User: The target is the ribonuclease VapC from Actinomycetes: MLVVDTNVLVYAAHVGSAHHAVTARWLEDTVKGPQVLAVPWVAALGFLRITTNPRVFAEPFTTDEALTALDAWLAHPGVTVPQPTTRHPQVLAGLLRESGTAGNLTTDAHIAALAVEHGAEVATFDRDFARFGVRVVVPGEG

The starting binder is a nanobody: QVQLVETGGGLVQPGGSLRLSCTASGFISMFALMTWYRQAPGKQRELVAVIFLGNGTSNYTDSVRGRFTISRDNTKNMVYLQMNSLKPEDTAVYYCNVNKSESWGQGTQVTVSS

Here is the predicted structure of the unmutated complex.
């Protein structure tokens, strides 16, 4: 199981992204393989916010385009939505205490906590996820 | 890089039908969105229909919903737009695009006139 970060979804979907080609190919190869992609709701919401934002993309997605992609991902048989377990508050608190901060890392710690609870790796372009003691997979690196 | 070619436009009477084709060359991910846009003279390019290639999930702008159908054939790298019950307001150059590429084809002209 691979828990995906927001940047993987954004890069795979929008051609204007610097890593689009490698991420799109990686995503296709991964869902054809044995791994299940876990798309957490926080990453799905981040995708909607970022891809429709004209301050991020000169040619942003329309709302209908972004929702069509999200609906399709959530319906895809190789994709699941990871739910937090009853342990999530304790796992999350432990990760934040070990990193010594919350703030801008709160969302990343939540994603890392989901990965811990599901015995999963995190797919992201942000190598700083390794600070949470989770295994990081960078699309195209490996 | 993906290259796109639109075909199937023409002149039809109101109430008529046309089927547009978009042929893609190059790599296209099964997680790609392919979109039909149209542009009438003096207007901005507008979304008509969108399809997710992996499973065929699709959506439409309200003005064409129920009249137009987007579909795909991944074995041929093709996307289609079936346009039924055409109106003069549907007159435009129709373009297809993948994942908001900045690379556009020449488009195909659709003219709905008596």
């Amino acid at each position: 199981m691979l828990v995906v970060d927001t940047n993987v979804l954004v890069y795979a979907a929008h051609v204007g992204s610097a890593h689009h080609a490698v991420t799109a190919r990686w995503l296709e190869d991964t869902v054809k393989g044995p791994q299940v992609l876990a798309v957490p709701w926080v990453a799905a919401l981040g995708f909607l916010r970022i891809t429709t934002n004209p301050r991020v993309f000169a040619e942003p997605f329309t709302t209908d385009e972004a929702l069509t992609a999200l609906d399709a991902w959530l319906a895809h048989p190789g994709v699941t939505v990871p739910q937090p377990t009853t342990r999530h508050p304790q796992v999350l608190a432990g990760l934040l205490r070990e990193s010594g901060t919350a703030g801008n890392l709160t969302t990343d710690a939540h994603i890392a906590a989901l990965a811990v609870e599901h015995g999963a790796e995190v797919a992201t372009f942000d190598r700083d996820f390794a600070r949470f003691g989770v295994r990081v997979v960078v699309p195209g690196e490996g | 890089q993906v290259q796109l070619v639109e075909t199937g436009g023409g002149l039809v009477q109101p109430g008529g039908s046309l089927r547009l084709s978009c042929t893609a060359s190059g790599f296209i991910s099964m997680f790609a969105l392919m979109t039909w846009y149209r542009q009438a003279p003096g207007k901005q390019r507008e979304l008509v229909a969108v399809i997710f290639l992996g499973n065929g999930t699709s959506n439409y702008t309200d003005s064409v919903r129920g009249r137009f159908t987007i579909s795909r054939d991944n074995t041929k790298n093709m996307v289609y737009l079936q346009m039924n019950s055409l109106k003069p307001e549907d007159t435009a150059v129709y373009y297809c695009n993948v994942n908001k590429s900045e690379s556009w084809g020449q488009g195909t002209q659709v003219t709905v006139s008596s």

How does it sit on the target?

Advisor: It lies across a largely helical surface and the adjoining loops. With each chain numbered sequentially, not by an antibody scheme, the binder's CDR1 loop sets F31 against target L27, E28, V31, W73 and H76. Binder L33, T35, Y37, L47 and V50 surround target E65, CDR2 covers target A72, and CDR3 reaches the loops around target V15 and F61. All structures here are computer models, and the binding effects are predicted from them, not measured.

User: Does T57M make this nanobody a better binder in the opening round?

Advisor: No, predicted binding is about the same. T57, in CDR2, rests on target A72, and the longer methionine also reaches D71. That extra reach brings no clear benefit, so the starting design remains the running best.

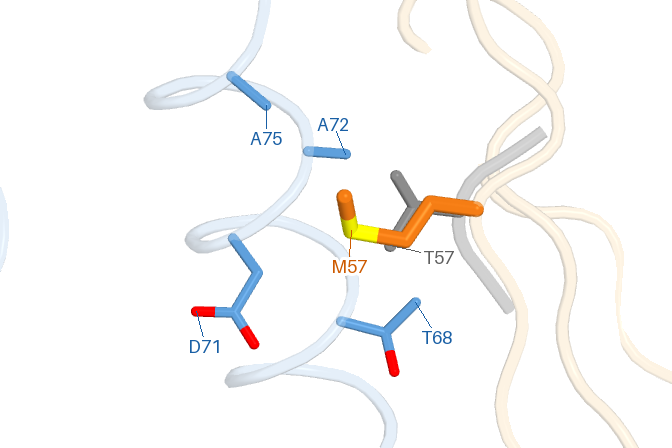
T57M beside target D71 and A72, with the old side chain gray, the new one orange and target residues blue. Only one of the repeated predictions is pictured each time, with dashes for its possible hydrogen bonds; the text goes by what most predictions agree on, which may be fewer bonds.

User: What does N99G do to the strength of the complex?

Advisor: It is predicted to strengthen it. N99, in CDR3, lies against target A13 and H20, while its backbone hydrogen-bonds to that of target V15. Glycine gives up the packing but keeps the bond, which needs no side chain. Elsewhere, binder L47 gains target T62 and binder F31 loses target H76. Glycine may let the loop settle more easily in this setting. N99G joins the running best.

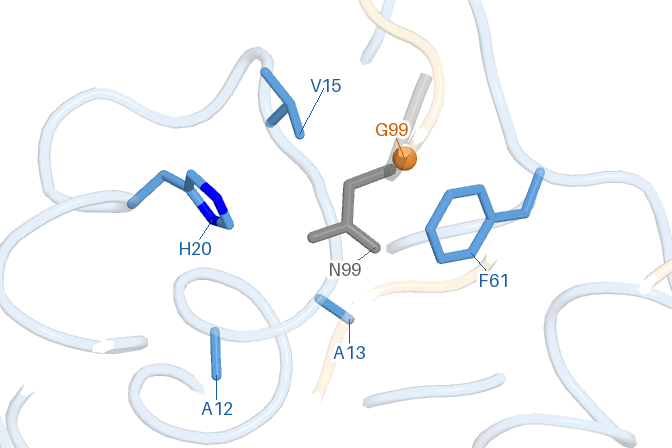
N99G with target A13, V15 and H20.

User: If K100G were made, would binding suffer?

Advisor: No, it is expected to improve. Binder K100 lies along target H14, E59, P60 and F61, hydrogen-bonds to the P60 backbone and forms a salt bridge with E65. Glycine only grazes this area, but binder V98 now meets target V15, and binder E102 meets target A58 and E59. Removing the long side chain plausibly lets its neighbors move in, outweighing the lost salt bridge. The swap is carried forward.

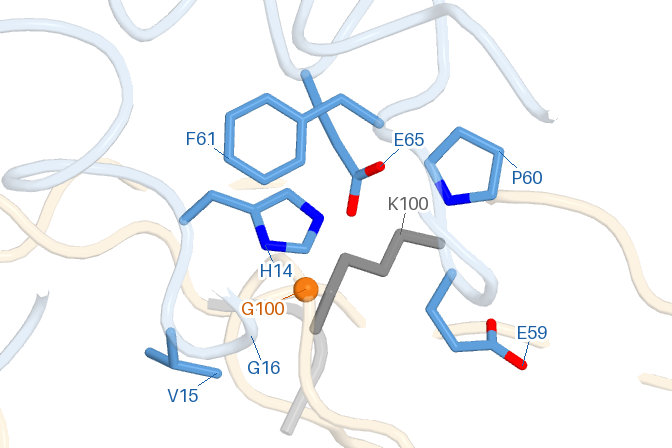
K100G with target H14, E59, P60, F61 and E65.

User: Does going back with G99N tend to improve or spoil binding?

Advisor: It seems to do neither in the predictions. Asparagine packs against target A13, V15 and H20 and keeps the backbone bond. Binder N59 gains a hydrogen bond to target D64, while binder V98 loses target V15. Glycine's earlier advantage may therefore have depended on having lysine next door. The running best keeps G99.

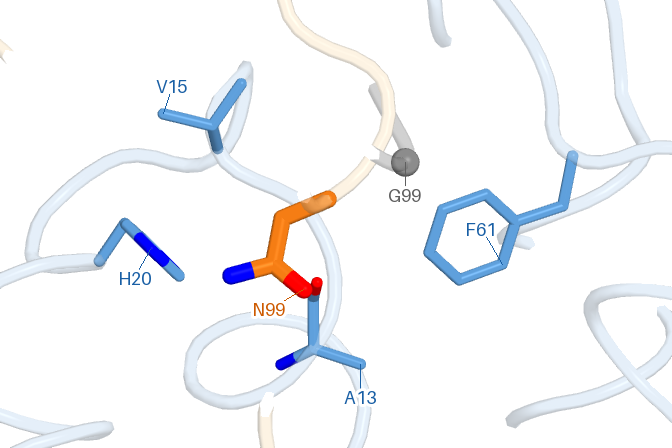
G99N with target A13, V15 and H20.

User: Could F31L weaken the interaction?

Advisor: Unlikely; it is predicted to stay similar. The binder's ring touches target L27, E28, V31 and W73. Leucine keeps the first two and adds target A24, while binder L47 picks up target D64. A somewhat smaller hydrophobic side chain apparently serves here, but with no gain, F31 stays.

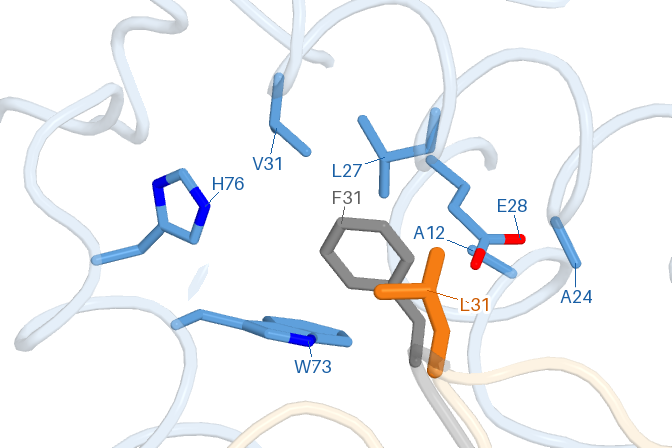
F31L with target A24, L27, E28, V31 and W73.

User: True or false: relative to the running best, V98I would favor binding.

Advisor: False; modelled binding is essentially unaffected. Valine and isoleucine at this CDR3 position both lean on target V15, and the added carbon finds no new partner. V98 stays.

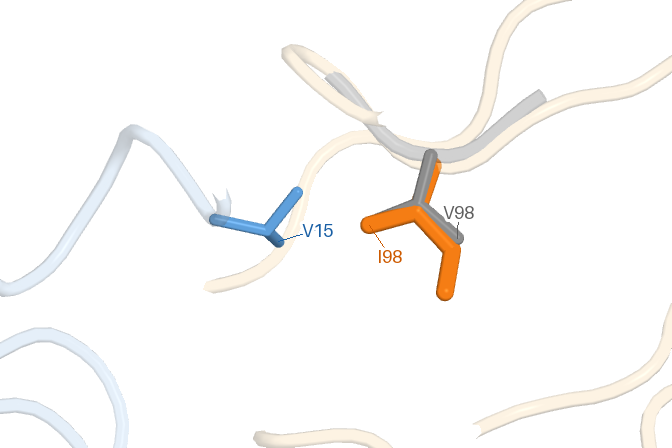
V98I with target V15.

User: Does G99Y make it a better binder?

Advisor: No, a far worse one by prediction. Binder G99 makes its backbone bond with target V15, whereas the tyrosine variant cannot be placed on the target with any confidence. A large ring may not fit where the backbones approach so closely, though there are no reliable contacts to confirm that. The swap is dropped.

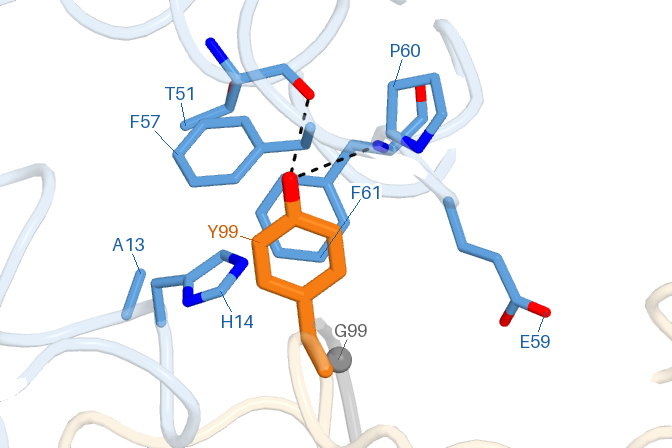
G99Y with target A13, H14, E59, P60 and F61.

User: What does F52A/L53V do to the strength of the complex?

Advisor: It strengthens the modelled complex. In CDR2, F52 rests on target A72, while alanine only brushes T68 and A72. Binder position 53 has no lasting target contact with either side chain. New packing appears between binder F31 and target A12, binder Y37 and target E65, and binder N55 and target A72. In exchange, binder M30 and T35 lose hydrogen bonds to target E28 and E65 respectively, and binder L33 leaves target T68.

Less bulk may let the binder reseat, but neither swap can be credited alone. Both enter the running best.

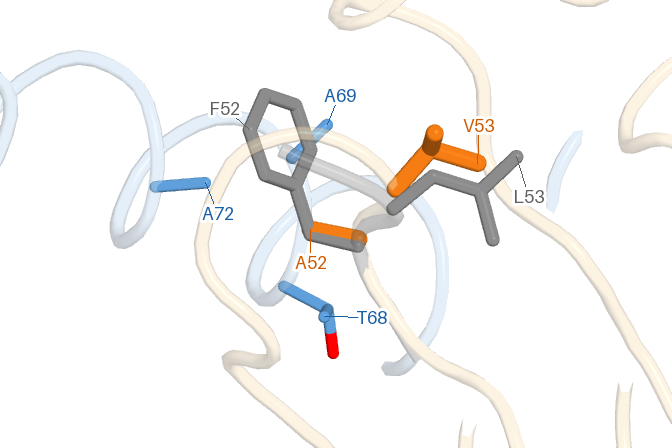
F52A/L53V with target T68, A69 and A72.

User: If G100Y were made, would binding suffer?

Advisor: Yes, predicted binding would suffer badly. Where glycine skims the surface, tyrosine presses on target H14, E59, P60 and F61 and hydrogen-bonds to the P60 backbone, much as lysine did. Binder F31 trades target A12 for H76 and binder L33 regains target T68, but binder Y37 and T57 lose their packing on target E65 and A72. Both lysine and tyrosine trail glycine, suggesting that bulk here buys local contacts at the expense of the wider fit. G100 stays.

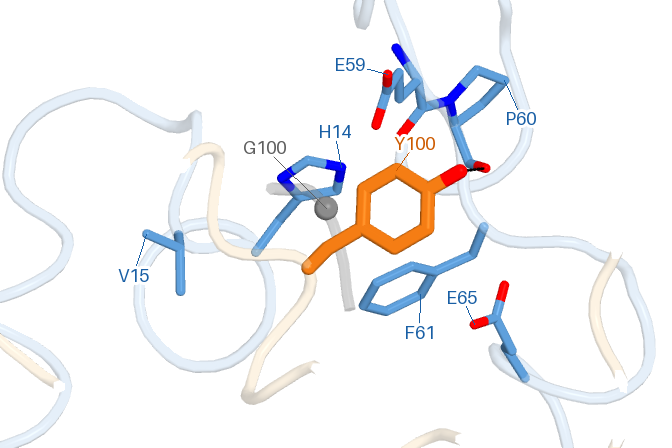
G100Y with target H14, E59, P60 and F61.

User: Does F31W tend to improve or spoil binding?

Advisor: Neither, as far as the predictions show. Tryptophan keeps the phenylalanine's contacts with target A12, L27, E28, V31 and W73, adds A24 and H76, and hydrogen-bonds to the A24 backbone. The patch seems to have room for a bigger ring, but the contacts do not explain why nothing is gained. The running best is unchanged.

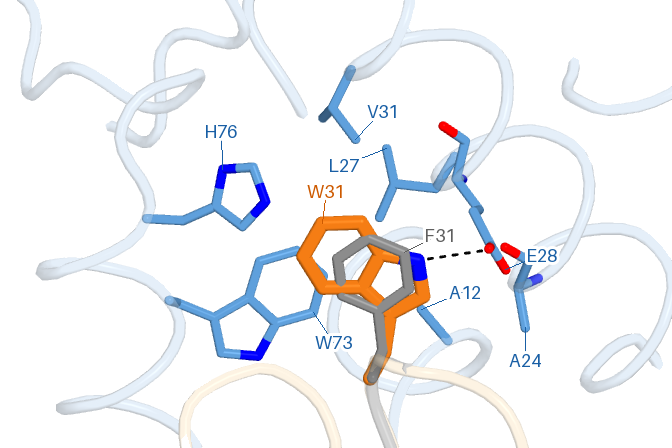
F31W with target A12, A24, L27, E28, V31, W73 and H76.

User: Could F31V weaken the interaction?

Advisor: Yes, it is predicted to. The binder's valine keeps target A12 and L27 and adds A24, but loses target E28, V31 and W73. Since leucine and tryptophan are tolerated, the likely requirement is enough hydrophobic reach, which the short, branched valine lacks. F31 is retained.

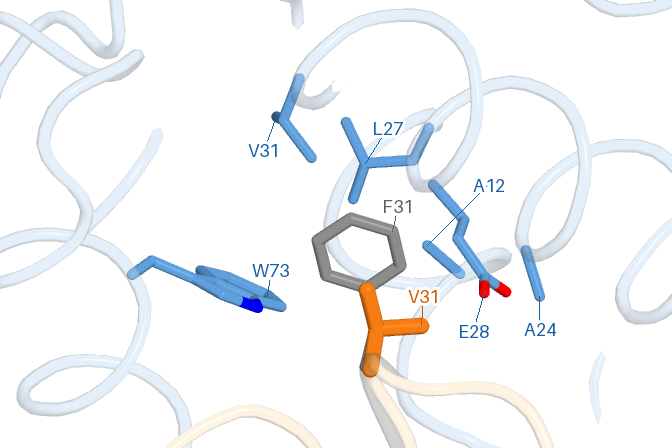
F31V with target A12, A24, L27, E28, V31 and W73.

User: True or false: relative to the running best, G99F would favor binding.

Advisor: False; it is computed to disfavor binding strongly. In the running best, G99 now only lightly touches target A13, H14, V15 and F61. Phenylalanine lies against target F61 and E65, while binder L33, T35 and L47 lose their packing on target F61, E65 and T62 respectively. Binder S29 and M30 gain contacts with target A24 and E28, to little avail. The ring appears to intrude on surface that other binder residues already use, so G99 stays.

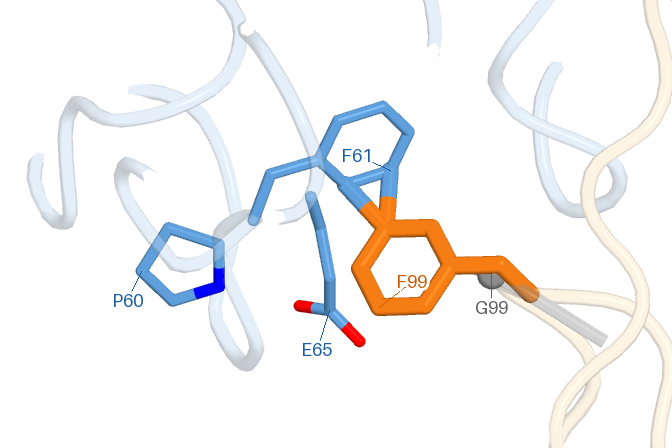
G99F with target P60, F61 and E65.

User: Does G99M make it a better binder?

Advisor: No, it is predicted to be much worse. Methionine also replaces glycine's light touch with packing on target F61 and E65, and binder L33 loses both. Binder F31 loses target A12, and new backbone hydrogen bonds from binder F31 and G100 to target W73 and G16 do not compensate. Even a flexible side chain fares poorly, which points to size rather than aromaticity. The swap is not kept.

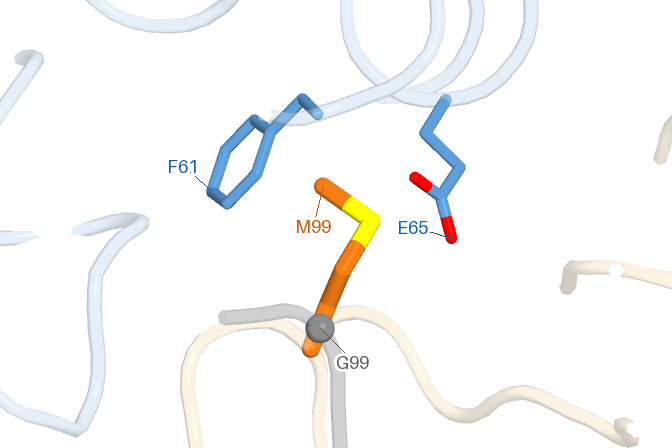
G99M with target F61 and E65.

User: What does F27L/F31L do to the strength of the complex?

Advisor: It is expected to weaken it. Binder F27 rests on target A24 and R25, whereas leucine there holds no stable contact. At binder position 31, leucine keeps target L27 and E28 and adds A24, but loses A12, V31 and W73. F31L alone made little difference in an earlier round, which casts suspicion on F27L or on losing both rings together, although CDR2 was different then. Both phenylalanines stay.

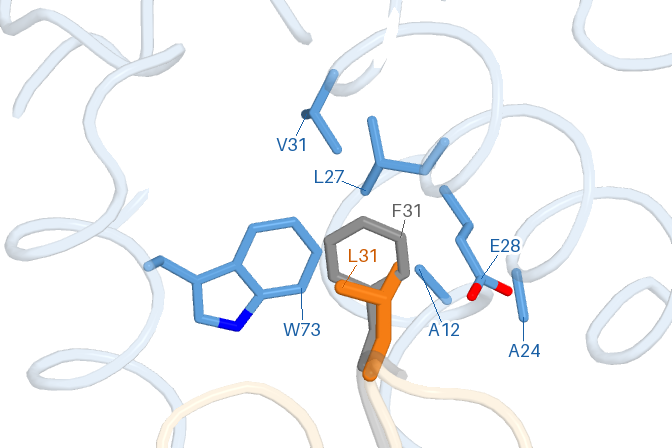
The F31L swap of the pair, with target A12, A24, L27, E28, V31 and W73.

User: If L33Y were made, would binding suffer?

Advisor: Yes, modelled binding would suffer. Binder L33 fits against target F61, E65 and A69. Tyrosine keeps the first two and hydrogen-bonds to E65, but loses A69. Binder L47, T57 and E102 also come away from target T62, A72 and A58 respectively. The longer, more polar side chain probably disturbs the fit more than its hydrogen bond repays. L33 stays.

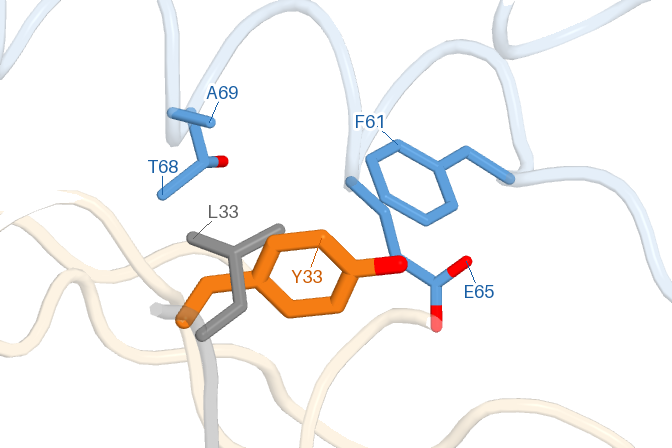
L33Y with target F61, E65, T68 and A69.

User: Which design ranks highest overall?

Advisor: The one carrying F52A/L53V/N99G/K100G, which is predicted to bind far better than the start and has a confidently modelled interface. Its sequence is: QVQLVETGGGLVQPGGSLRLSCTASGFISMFALMTWYRQAPGKQRELVAVIAVGNGTSNYTDSVRGRFTISRDNTKNMVYLQMNSLKPEDTAVYYCNVGGSESWGQGTQVTVSS

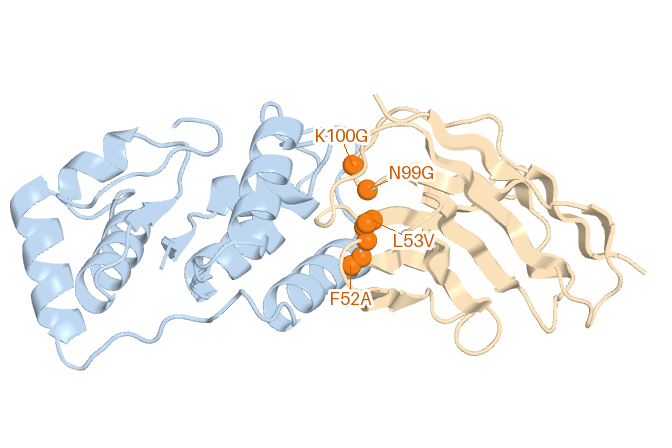
The whole final complex, with the target pale blue, the binder pale orange and the side chains that differ from the start as orange spheres.

User: What does this target want from a binder?

Advisor: The predictions favor hydrophobic anchors in CDR1: F27 on target A24 and R25, a sizeable side chain at position 31 against the patch around target L27, and leucine at 33 against target F61, E65 and A69. Binder T35, L47 and V50 pack around target E65, and binder Y37 hydrogen-bonds to it.

In the other loops, they favor less bulk. The A52/V53 pair suits CDR2, where N55 and T57 cover target A72. Glycines at 99 and 100 suit CDR3, with V98 on target V15 and E102 on target A58 and E59. Asparagine also serves at 99 once 100 is glycine.

They disfavor large side chains at binder positions 99 and 100 most of all, and also valine at 31, tyrosine at 33, and leucines at 27 and 31 together. Extra contacts at one position are worth little in these models when the rest of the interface has to give way.